Engineer: What surface of the target does this binder cover?

Analyst: A patch of helices, with a neighbouring loop and short strand, on an ImmA/IrrE family metallo-endopeptidase from Weissella. Nothing here is measured: the structures and outcomes all come from computational prediction.

Engineer: The target sequence is MNETLIVGGTPYEVIEVEVIDNDPMIWGQTVYEKHQLLIKQGLDDVRKRQTIIHELLHAIFFESGYAEHEEEMVNRLGITLSAIKLVKENDTPETGMSDSELISFGF

The starting binder, a nanobody numbered sequentially along its chain, is DVQLVESGGGLVQPGGSLRLSCAASGRPIQYRNMGWFRQAPGKAREFVVAIDFFGDIEDAVSLEGRFTISRDNAKNTVYLQINSLRPEDTAVYYCASGAKGHFGSLASPSQYDYWGQGTLVTVSS

Computed backbone of the complex, before any changes:
């Protein structure tokens, strides 16, 4: 079952594939004309999440009107996006932040 | 517009250690993949070790963990620590920097858009 991400009102399908562009060293690719985020099979959970976030950012830029954007900018935002936390007002240092209050992309 | 200058190469004895430096300019290395490759005389360029912009390390399993990458973002410099040097480690060592248009394994040279001129490491036989 493939997952769908709605990016600015446009549905993108997250598709795991055995190989991308016949190059086993490519882990992810955004295919804008088909609205697909291709993810290489066999990545561990951490690497898969990083890859999905990276490709999602490409789609976000494109759907926001930034069809030309640099990989370094995607890398910078990817680092920040991966670390986003939702912190509720009534959490205190003694109680800490629960996992249910962190933004998680269930990829 | 990224320039990479390797230094620290030289002649060393088997079993010794060496630390190579790669000074970068033009762009901060913090947001780039950085890698070390090497090329022995008459052989193809070979992946050694790399660090991605998240800080995760990918290394060549055949090198048995003798090669350690680190970086100093304040100095915009990447290091390669080489331990237990062997004659087969004799090569020109290249630093590479990348943020190419596909996300993938750092062992692939296609991940890197800038390369240094290299520094020679010679391990006496």
């Amino acid at each position: 079952m493939n997952e769908t991400l709605i990016v600015g009102g446009t549905p993108y399908e997250v598709i795991e594939v055995e190989v991308i562009d016949n190059d086993p060293m490519i882990w992810g690719q955004t295919v804008y004309e088909k609205h697909q985020l291709l993810i290489k099979q066999g990545l561990d959970d951490v690497r898969k999440r990083q890859t999905i976030i990276h490709e999602l950012l490409h789609a976000i830029f494109f759907e926001s009107g930034y069809a030309e954007h640099e990989e370094e900018m995607v890398n910078r935002l990817g680092i920040t996006l991966s670390a986003i936390k939702l912190v509720k007002e009534n959490d205190t240092p003694e109680t800490g932040m629960s996992d249910s209050e962190l933004i998680s992309f269930g990829f | 517009d990224v320039q990479l200058v390797e230094s620290g190469g030289g002649l060393v004895q088997p079993g010794g250690s060496l630390r190579l430096s790669c000074a970068a300019s033009g762009r901060p290395i913090q947001y780039r993949n950085m890698g070390w490759f090497r090329q022995a005389p008459g052989k193809a360029r070979e992946f050694v070790v790399a660090i991605d912009f998240f800080g995760d390390i990918e290394d060549a399993v055949s090198l048995e963990g003798r090669f350690t990458i680190s970086r100093d973002n304040a100095k915009n410099t990447v290091y390669l620590q080489i331990n237990s040097l062997r004659p087969e480690d004799t090569a020109v060592y290249y630093c590479a920097s990348g943020a190419k248009g596909h996300f993938g394994s750092l062992a692939s040279p296609s991940q890197y858009d800038y390369w240094g001129q290299g520094t020679l490491v010679t391990v006496s036989s």

Where do its loops sit?

Analyst: CDR1 lies by the target's Glu70, Glu72 and the helix continuing to Ile79. CDR2 reaches from that helix to target Arg47 and Gln50. CDR3 follows target Met25 to Gly28 and also meets Thr51 and His54. Each trial mutates the working design, meaning the best binder so far.

Engineer: Is this binder improved by H102F, in CDR3?

Analyst: It appears not; predicted binding worsens. Binder His102 rests against target Ile26, which might seem a natural partner for phenylalanine. But the variant has no reliable placement on the target, so its contacts offer no explanation. The starting design stays.

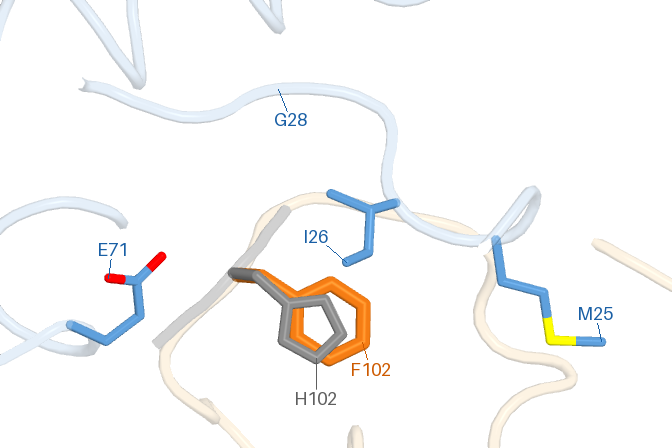
H102F near target Met25, Ile26 and Gly28, with the old side chain gray, the new one orange and target residues blue. Here and below, any dashes link polar atoms that lie close in one sampled model; the discussion ignores those that don't recur across predictions.

Engineer: Do F53Y in CDR2 and F103I in CDR3 together weaken the interaction?

Analyst: No, it is predicted to tighten greatly, and both enter the working design. Binder Tyr53 keeps the ring's contacts with target Asn75 and Ile79 and adds a hydrogen bond to His54. Binder Ile103, like the phenylalanine, sits against target Trp27, Thr51 and His54 and bonds backbone to backbone with Trp27. It leaves Gln50 and trades a backbone bond with Gly28 for packing there. The branched side chain may fit better, but this trial cannot divide the credit.

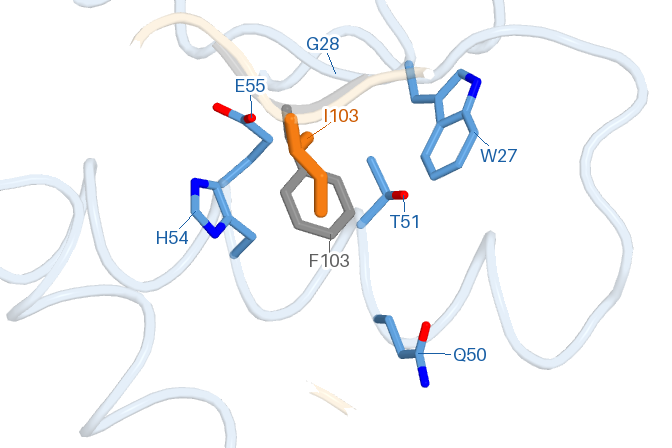
F103I among target Trp27, Gly28, Gln50, Thr51 and His54.

Engineer: Should the D56N variant, in CDR2, be considered a downgrade?

Analyst: No, a predicted upgrade, and it is carried forward. Binder Asn56 keeps the aspartate's hydrogen bond to target Gln50 and adds packing against Arg47, though binder Phe54 slips off target Ile79. Removing a negative charge beside an arginine is a surprising way to gain. In the working design, however, Asp56 has no salt bridge, so a neutral amide may supply the same hydrogen bond while shedding water more easily.

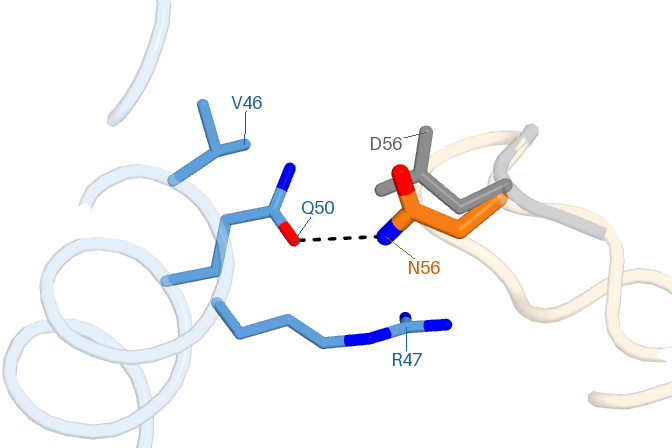
D56N beside target Val46, Arg47 and Gln50.

Engineer: Does H102F improve the binder in this new setting?

Analyst: It appears not; modelled binding worsens, so histidine stays. Binder His102 now touches target Ile26 and Gln29 and hydrogen bonds to Gln29. Phenylalanine retains only Ile26, although binder Ile103 gains a backbone bond to target Gly28. A polar ring probably suits this spot better. The Gln29 bond cannot be the whole reason, since the starting design lacks it and also prefers histidine.

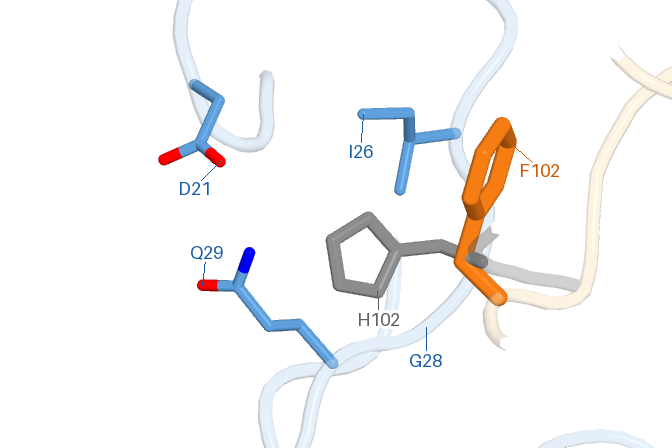
H102F near target Ile26, Gly28 and Gln29.

Engineer: Do G101W and I103D, both in CDR3, weaken the interaction?

Analyst: Yes, the prediction is weaker, and neither is kept. Binder Gly101 only grazes target Glu71, whereas Trp101 takes over the site formed by target Trp27, Gln50, Thr51 and His54, hydrogen bonding to Thr51. Binder Asp103 is left brushing target Ile26, without the backbone bond to Trp27, and binder His102 loses its partners. The site seems to prefer a greasy occupant, but filling it from another position disrupts the loop.

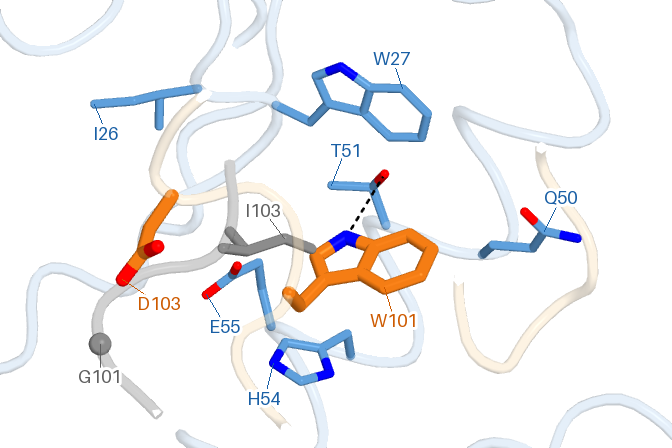
G101W and I103D near target Ile26, Trp27, Thr51 and His54, with the old binder laid onto the new pose.

Engineer: Is the variant with R27I in CDR1 and D52Y in CDR2 a downgrade?

Analyst: No, essentially a lateral move in the prediction, and the working design stands. Binder Arg27 gives up its salt bridge to target Glu72, and binder Asp52 its bridge to target Arg47. Ile27 finds no lasting partner, but Tyr52 leans on target Trp27, and binder Asn56 and the Ile57 backbone hydrogen bond to Arg47. These new contacts may offset the losses.

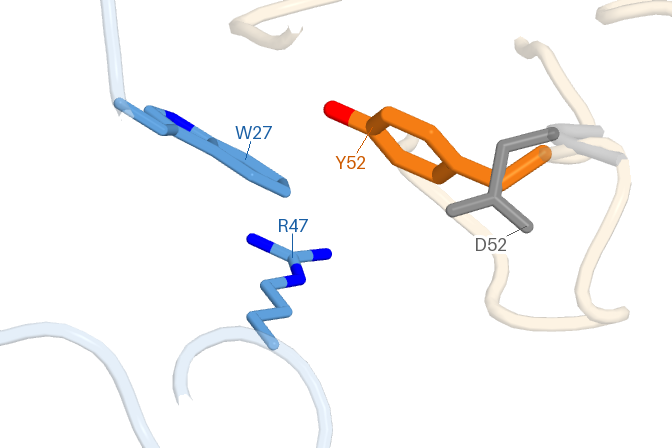
D52Y with target Trp27 and Arg47.

Engineer: Is the binder improved by F54N, in CDR2?

Analyst: It appears not; expected binding worsens, so it is dropped. Binder Phe54 spans target Gln50 and Gly78, while asparagine reaches only Gln50. Glycine leaves an open patch on a helix, which a broad nonpolar ring can plausibly cover better than a short amide.

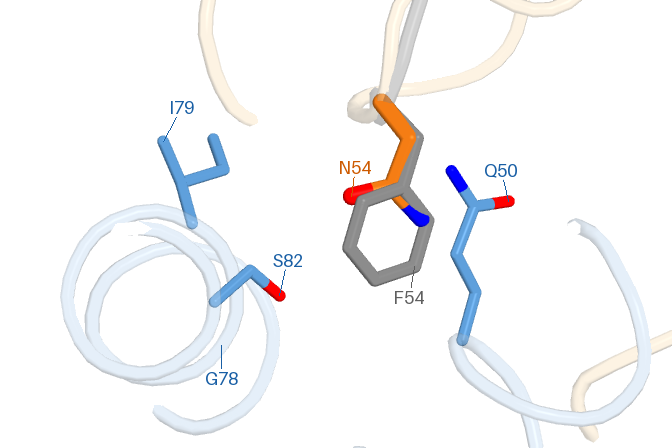
F54N near target Gln50, Gly78 and Ile79.

Engineer: Do Q30Y in CDR1 and N56L in CDR2 weaken the interaction?

Analyst: No, the modelled interaction is essentially unaffected, and neither is adopted. Binder Tyr30 settles against target Ile79, which the glutamine hardly reaches. Binder Leu56 contacts target Val46 and Arg47 but cannot hydrogen bond to Gln50; binder Asp52 picks up that role. Extra hydrophobic contact brings no net gain here.

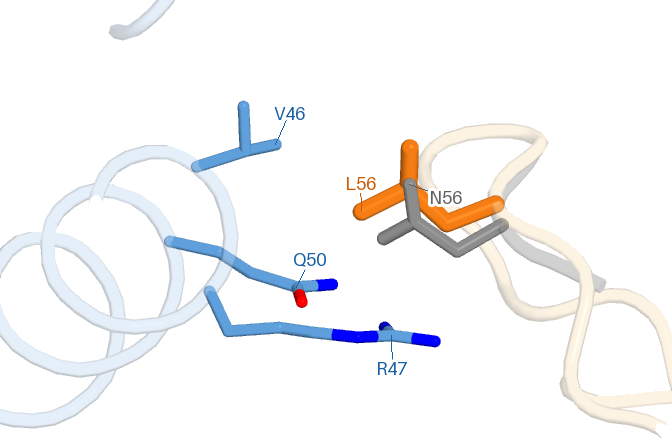
N56L beside target Val46, Arg47 and Gln50.

Engineer: Should Y53L with H102F count as a downgrade?

Analyst: Yes, a large predicted downgrade, and both are discarded. The pair removes binder Tyr53's ring and its bond to target His54, along with binder His102's bond to target Gln29. No dependable complex emerges. H102F is already unfavorable alone, so leucine's share is uncertain.

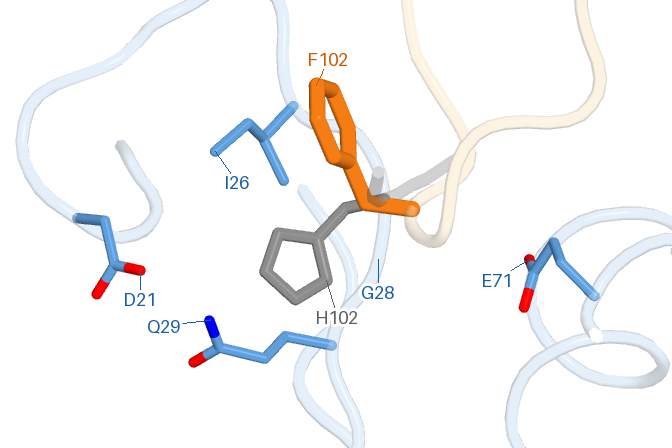
H102F near target Ile26, Gly28 and Gln29.

Engineer: Does R27Q, in CDR1, improve the binder?

Analyst: It appears not; computed binding worsens, and arginine stays. Binder Arg27 forms a salt bridge with target Glu72, which the shorter, neutral glutamine only skims. Positive charge probably helps at this acidic patch, though the even result for R27I with D52Y suggests its loss can be offset.

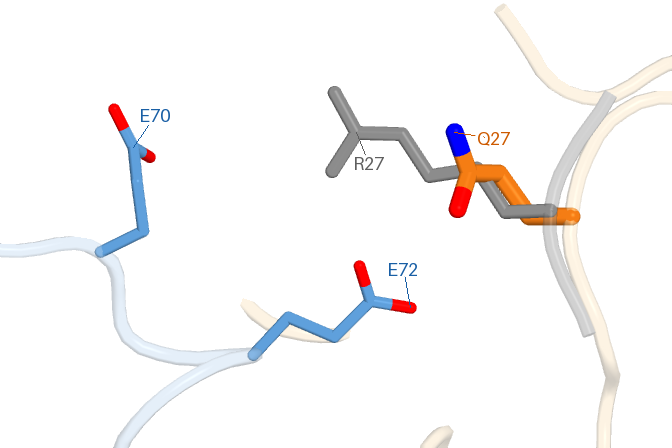
R27Q near target Glu70 and Glu72.

Engineer: Do N56D and the CDR3 mutation G104I weaken the interaction?

Analyst: Yes, greatly, according to the prediction, so neither stays. Binder Asp56 holds the bond to target Gln50 but loses the packing against Arg47, undoing an earlier gain. Binder Ile104, like the glycine, makes only glancing contact with target Met25 to Trp27, while binder His102 comes away from target Ile26 and Gln29. The added bulk may distort CDR3, but both mutations could contribute.

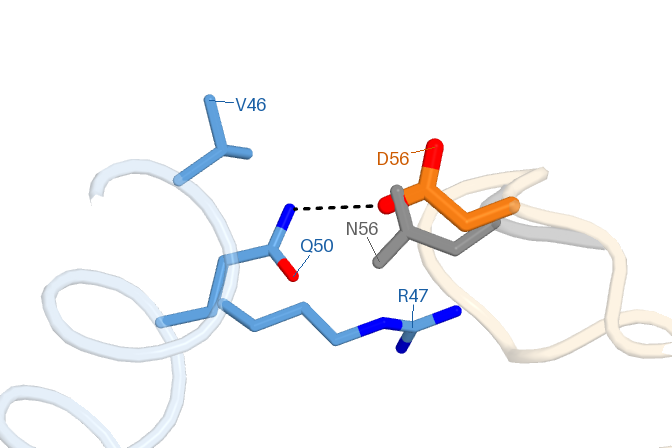
N56D beside target Val46, Arg47 and Gln50.

Engineer: Is G104A alone a downgrade?

Analyst: Yes, a large one in the prediction, and glycine is retained. Either residue scarcely meets target Met25 to Trp27, so direct contacts do not explain it. The loop shifts: the backbone of binder Gly101 bonds to target His54 and His58, and binder Ile103 swaps packing against target Gly28 for a backbone bond. I infer that CDR3 needs a backbone shape that glycine adopts most easily, which also fits the G104I result.

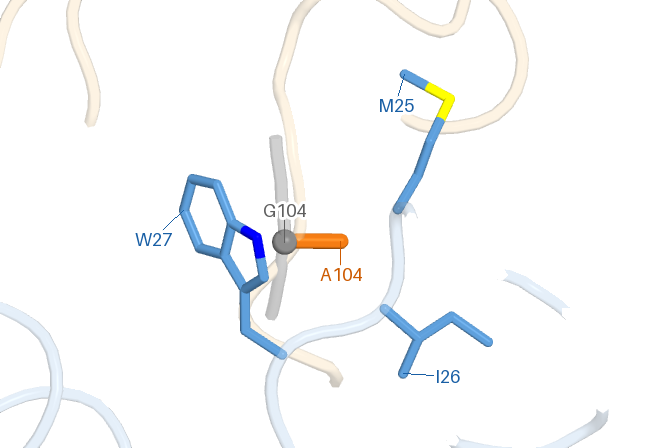
G104A alongside target Met25, Ile26 and Trp27.

Engineer: Is the binder improved by R27I with G101R?

Analyst: It appears not; predicted binding worsens sharply, and both are rejected. Binder Arg101 gains a salt bridge to target Glu71 and contact with His58. Meanwhile binder Ile27 loses the bridge to target Glu72, binder Ala99 leaves that glutamate, and binder His102 loses its bond to target Gln29. A large residue at 101 may unsettle the loop, as with tryptophan, though neither substitution is tested alone.

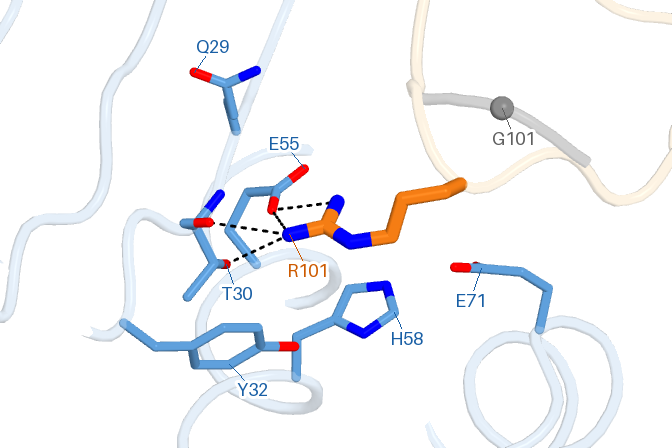
G101R near target Gln29, Glu55, His58 and Glu71.

Engineer: Does F54E weaken the interaction?

Analyst: Yes, it is predicted to weaken it severely, so phenylalanine remains. Binder Phe54 covers target Gln50 and Gly78, and with glutamate the binder has no convincing docked position. Burying a charge against this uncharged patch is probably costly, consistent with asparagine's smaller penalty.

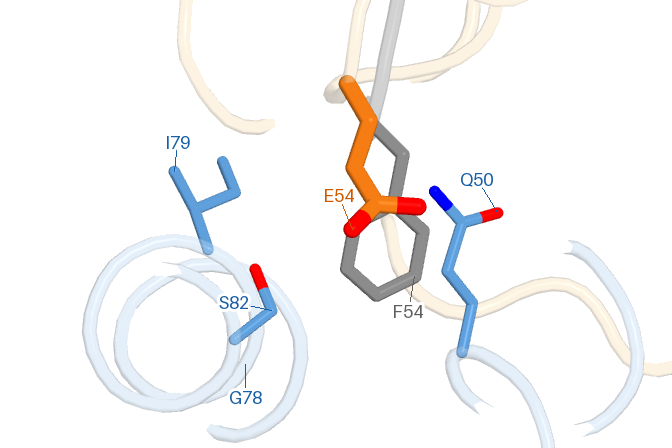
F54E near target Gln50, Gly78 and Ile79, with the variant laid onto the earlier design's pose.

Engineer: Should Y53F with S108G, in CDR3, be considered a downgrade?

Analyst: Yes, a predicted downgrade, and the pair is set aside. Binder Phe53 still lies against target Asn75 and Ile79 but cannot hydrogen bond to His54. Binder Gly108 loses most of the serine's contact with target Met25, and binder His102's bond to target Gln29 disappears. Either mutation could be responsible on this evidence.

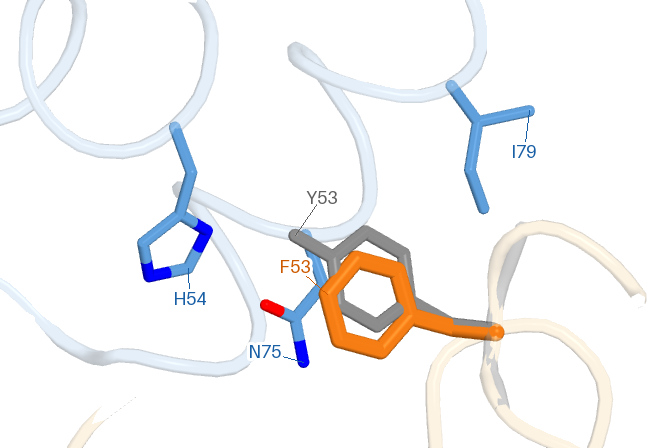
Y53F with target His54, Asn75 and Ile79.

Engineer: Does I103V improve the binder?

Analyst: It appears not; modelled binding worsens, and isoleucine stays. Binder Val103 keeps the backbone bond to target Trp27 and the contacts with Trp27, Thr51 and His54. At Gly28 it bonds through the backbone instead of packing. Being one carbon smaller, it probably underfills the site, while the starting phenylalanine may be too bulky.

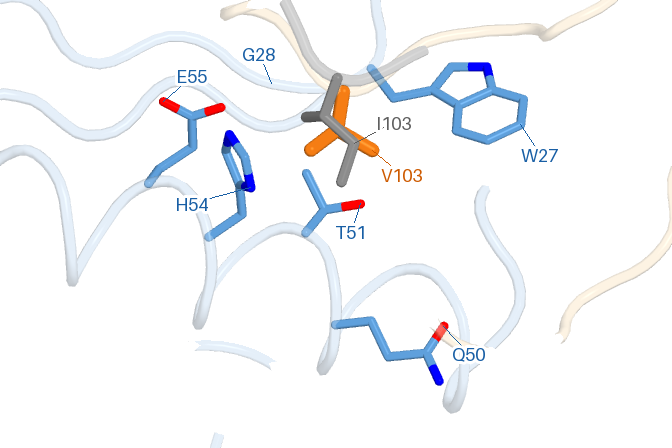
I103V among target Trp27, Gly28, Thr51 and His54.

Engineer: Does S105A, in CDR3, weaken the interaction?

Analyst: Yes, by a wide margin in the prediction, so serine is kept. Binder Ala105 preserves the backbone bond and packing with target Met25 but loses Trp27. The damage spreads: binder His102 loses its bond to target Gln29, Ile103 its packing against target Gly28, and Ser108 its contact with target Met25. The serine hydroxyl may help hold the loop in shape.

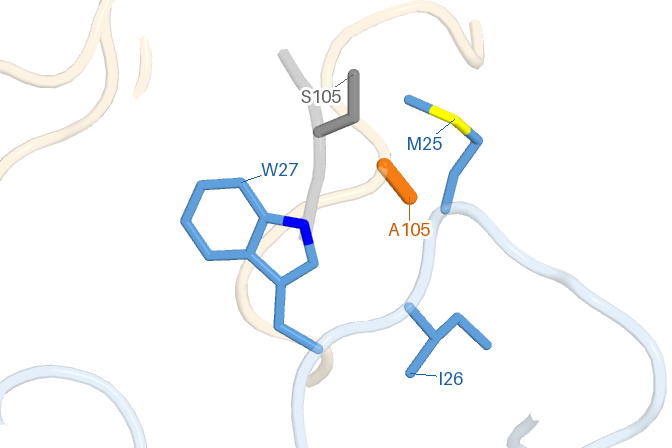
S105A alongside target Met25, Ile26 and Trp27.

Engineer: Is Y53F by itself a downgrade?

Analyst: No, the prediction is essentially a lateral move, and tyrosine stays. The binder's ring still contacts target Asn75 and Ile79, the bond to His54 goes, and binder Phe54 regains target Ile79. The hydroxyl therefore seems dispensable. That points to F103I as the main source of the gain from F53Y with F103I, and to S108G as the likely cost when paired with Y53F.

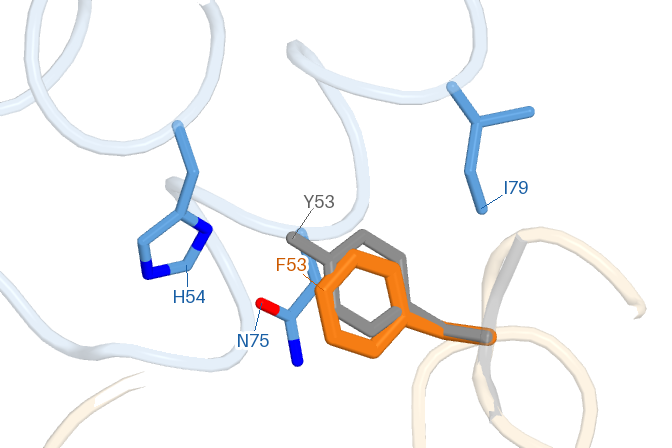
Y53F with target His54, Asn75 and Ile79.

Engineer: Is the binder improved by D52E with H102L?

Analyst: It appears not; expected binding worsens greatly, and neither is kept. Binder Glu52 maintains the salt bridge to target Arg47. Binder Leu102 loses the histidine's bond to target Gln29 and only brushes Ile26, Gly28 and Gln29, while binder Ser105 comes off target Trp27. The contacts and the H102F results implicate position 102, but a cost from the longer acid cannot be excluded.

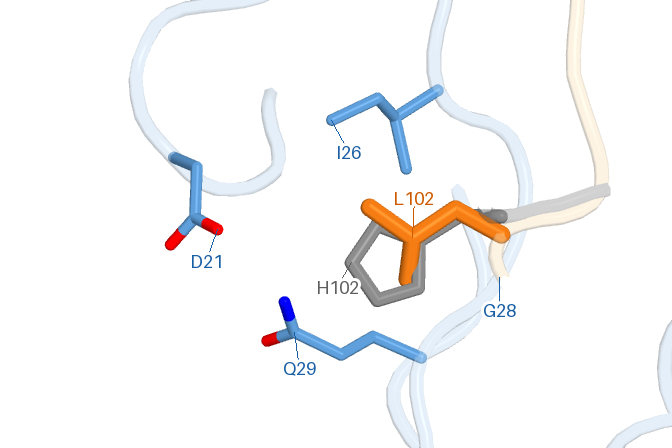
H102L near target Ile26, Gly28 and Gln29.

Engineer: Which design is best overall?

Analyst: The one carrying F53Y, D56N and F103I. It is predicted to bind far better than the start, with a confidently modelled interface.

Its sequence is DVQLVESGGGLVQPGGSLRLSCAASGRPIQYRNMGWFRQAPGKAREFVVAIDYFGNIEDAVSLEGRFTISRDNAKNTVYLQINSLRPEDTAVYYCASGAKGHIGSLASPSQYDYWGQGTLVTVSS

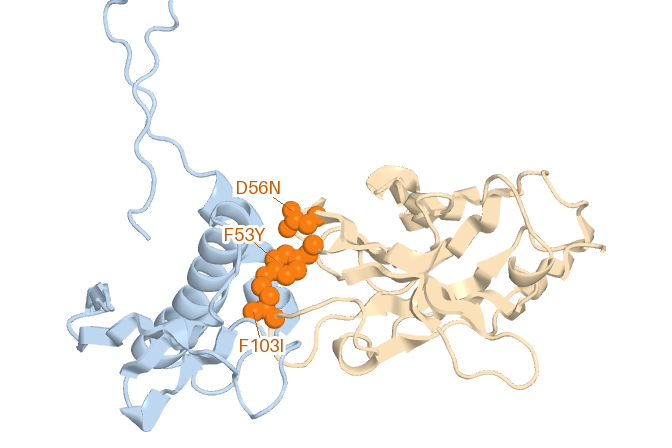
The whole final complex, with the target pale blue, the binder pale orange and the side chains that differ from the start as orange spheres.

Engineer: What does this target want from a binder?

Analyst: The predictions favor a closely fitted CDR3 along target Met25 to Gln29, with backbone bonds from binder positions 103 and 105. They prefer isoleucine at 103 against target Trp27, Thr51 and His54, polar histidine at 102, glycine at 104, serine at 105 and probably serine at 108.

In CDR2 they favor an aromatic ring at 53 against target Asn75 and Ile79, phenylalanine at 54 over target Gln50 and Gly78, and a neutral residue such as asparagine at 56. Binder Arg27 and Arg32 complement target Glu72, and binder Asp52 pairs with target Arg47, though Arg32 is untested and the other two can be replaced together without a net loss.

They argue against polar or charged replacements at binder 54, nonpolar ones at 102, valine at 103, added bulk at 104 and, less certainly, large residues at 101. New contacts seem to be worth little when they disturb the fit of CDR3.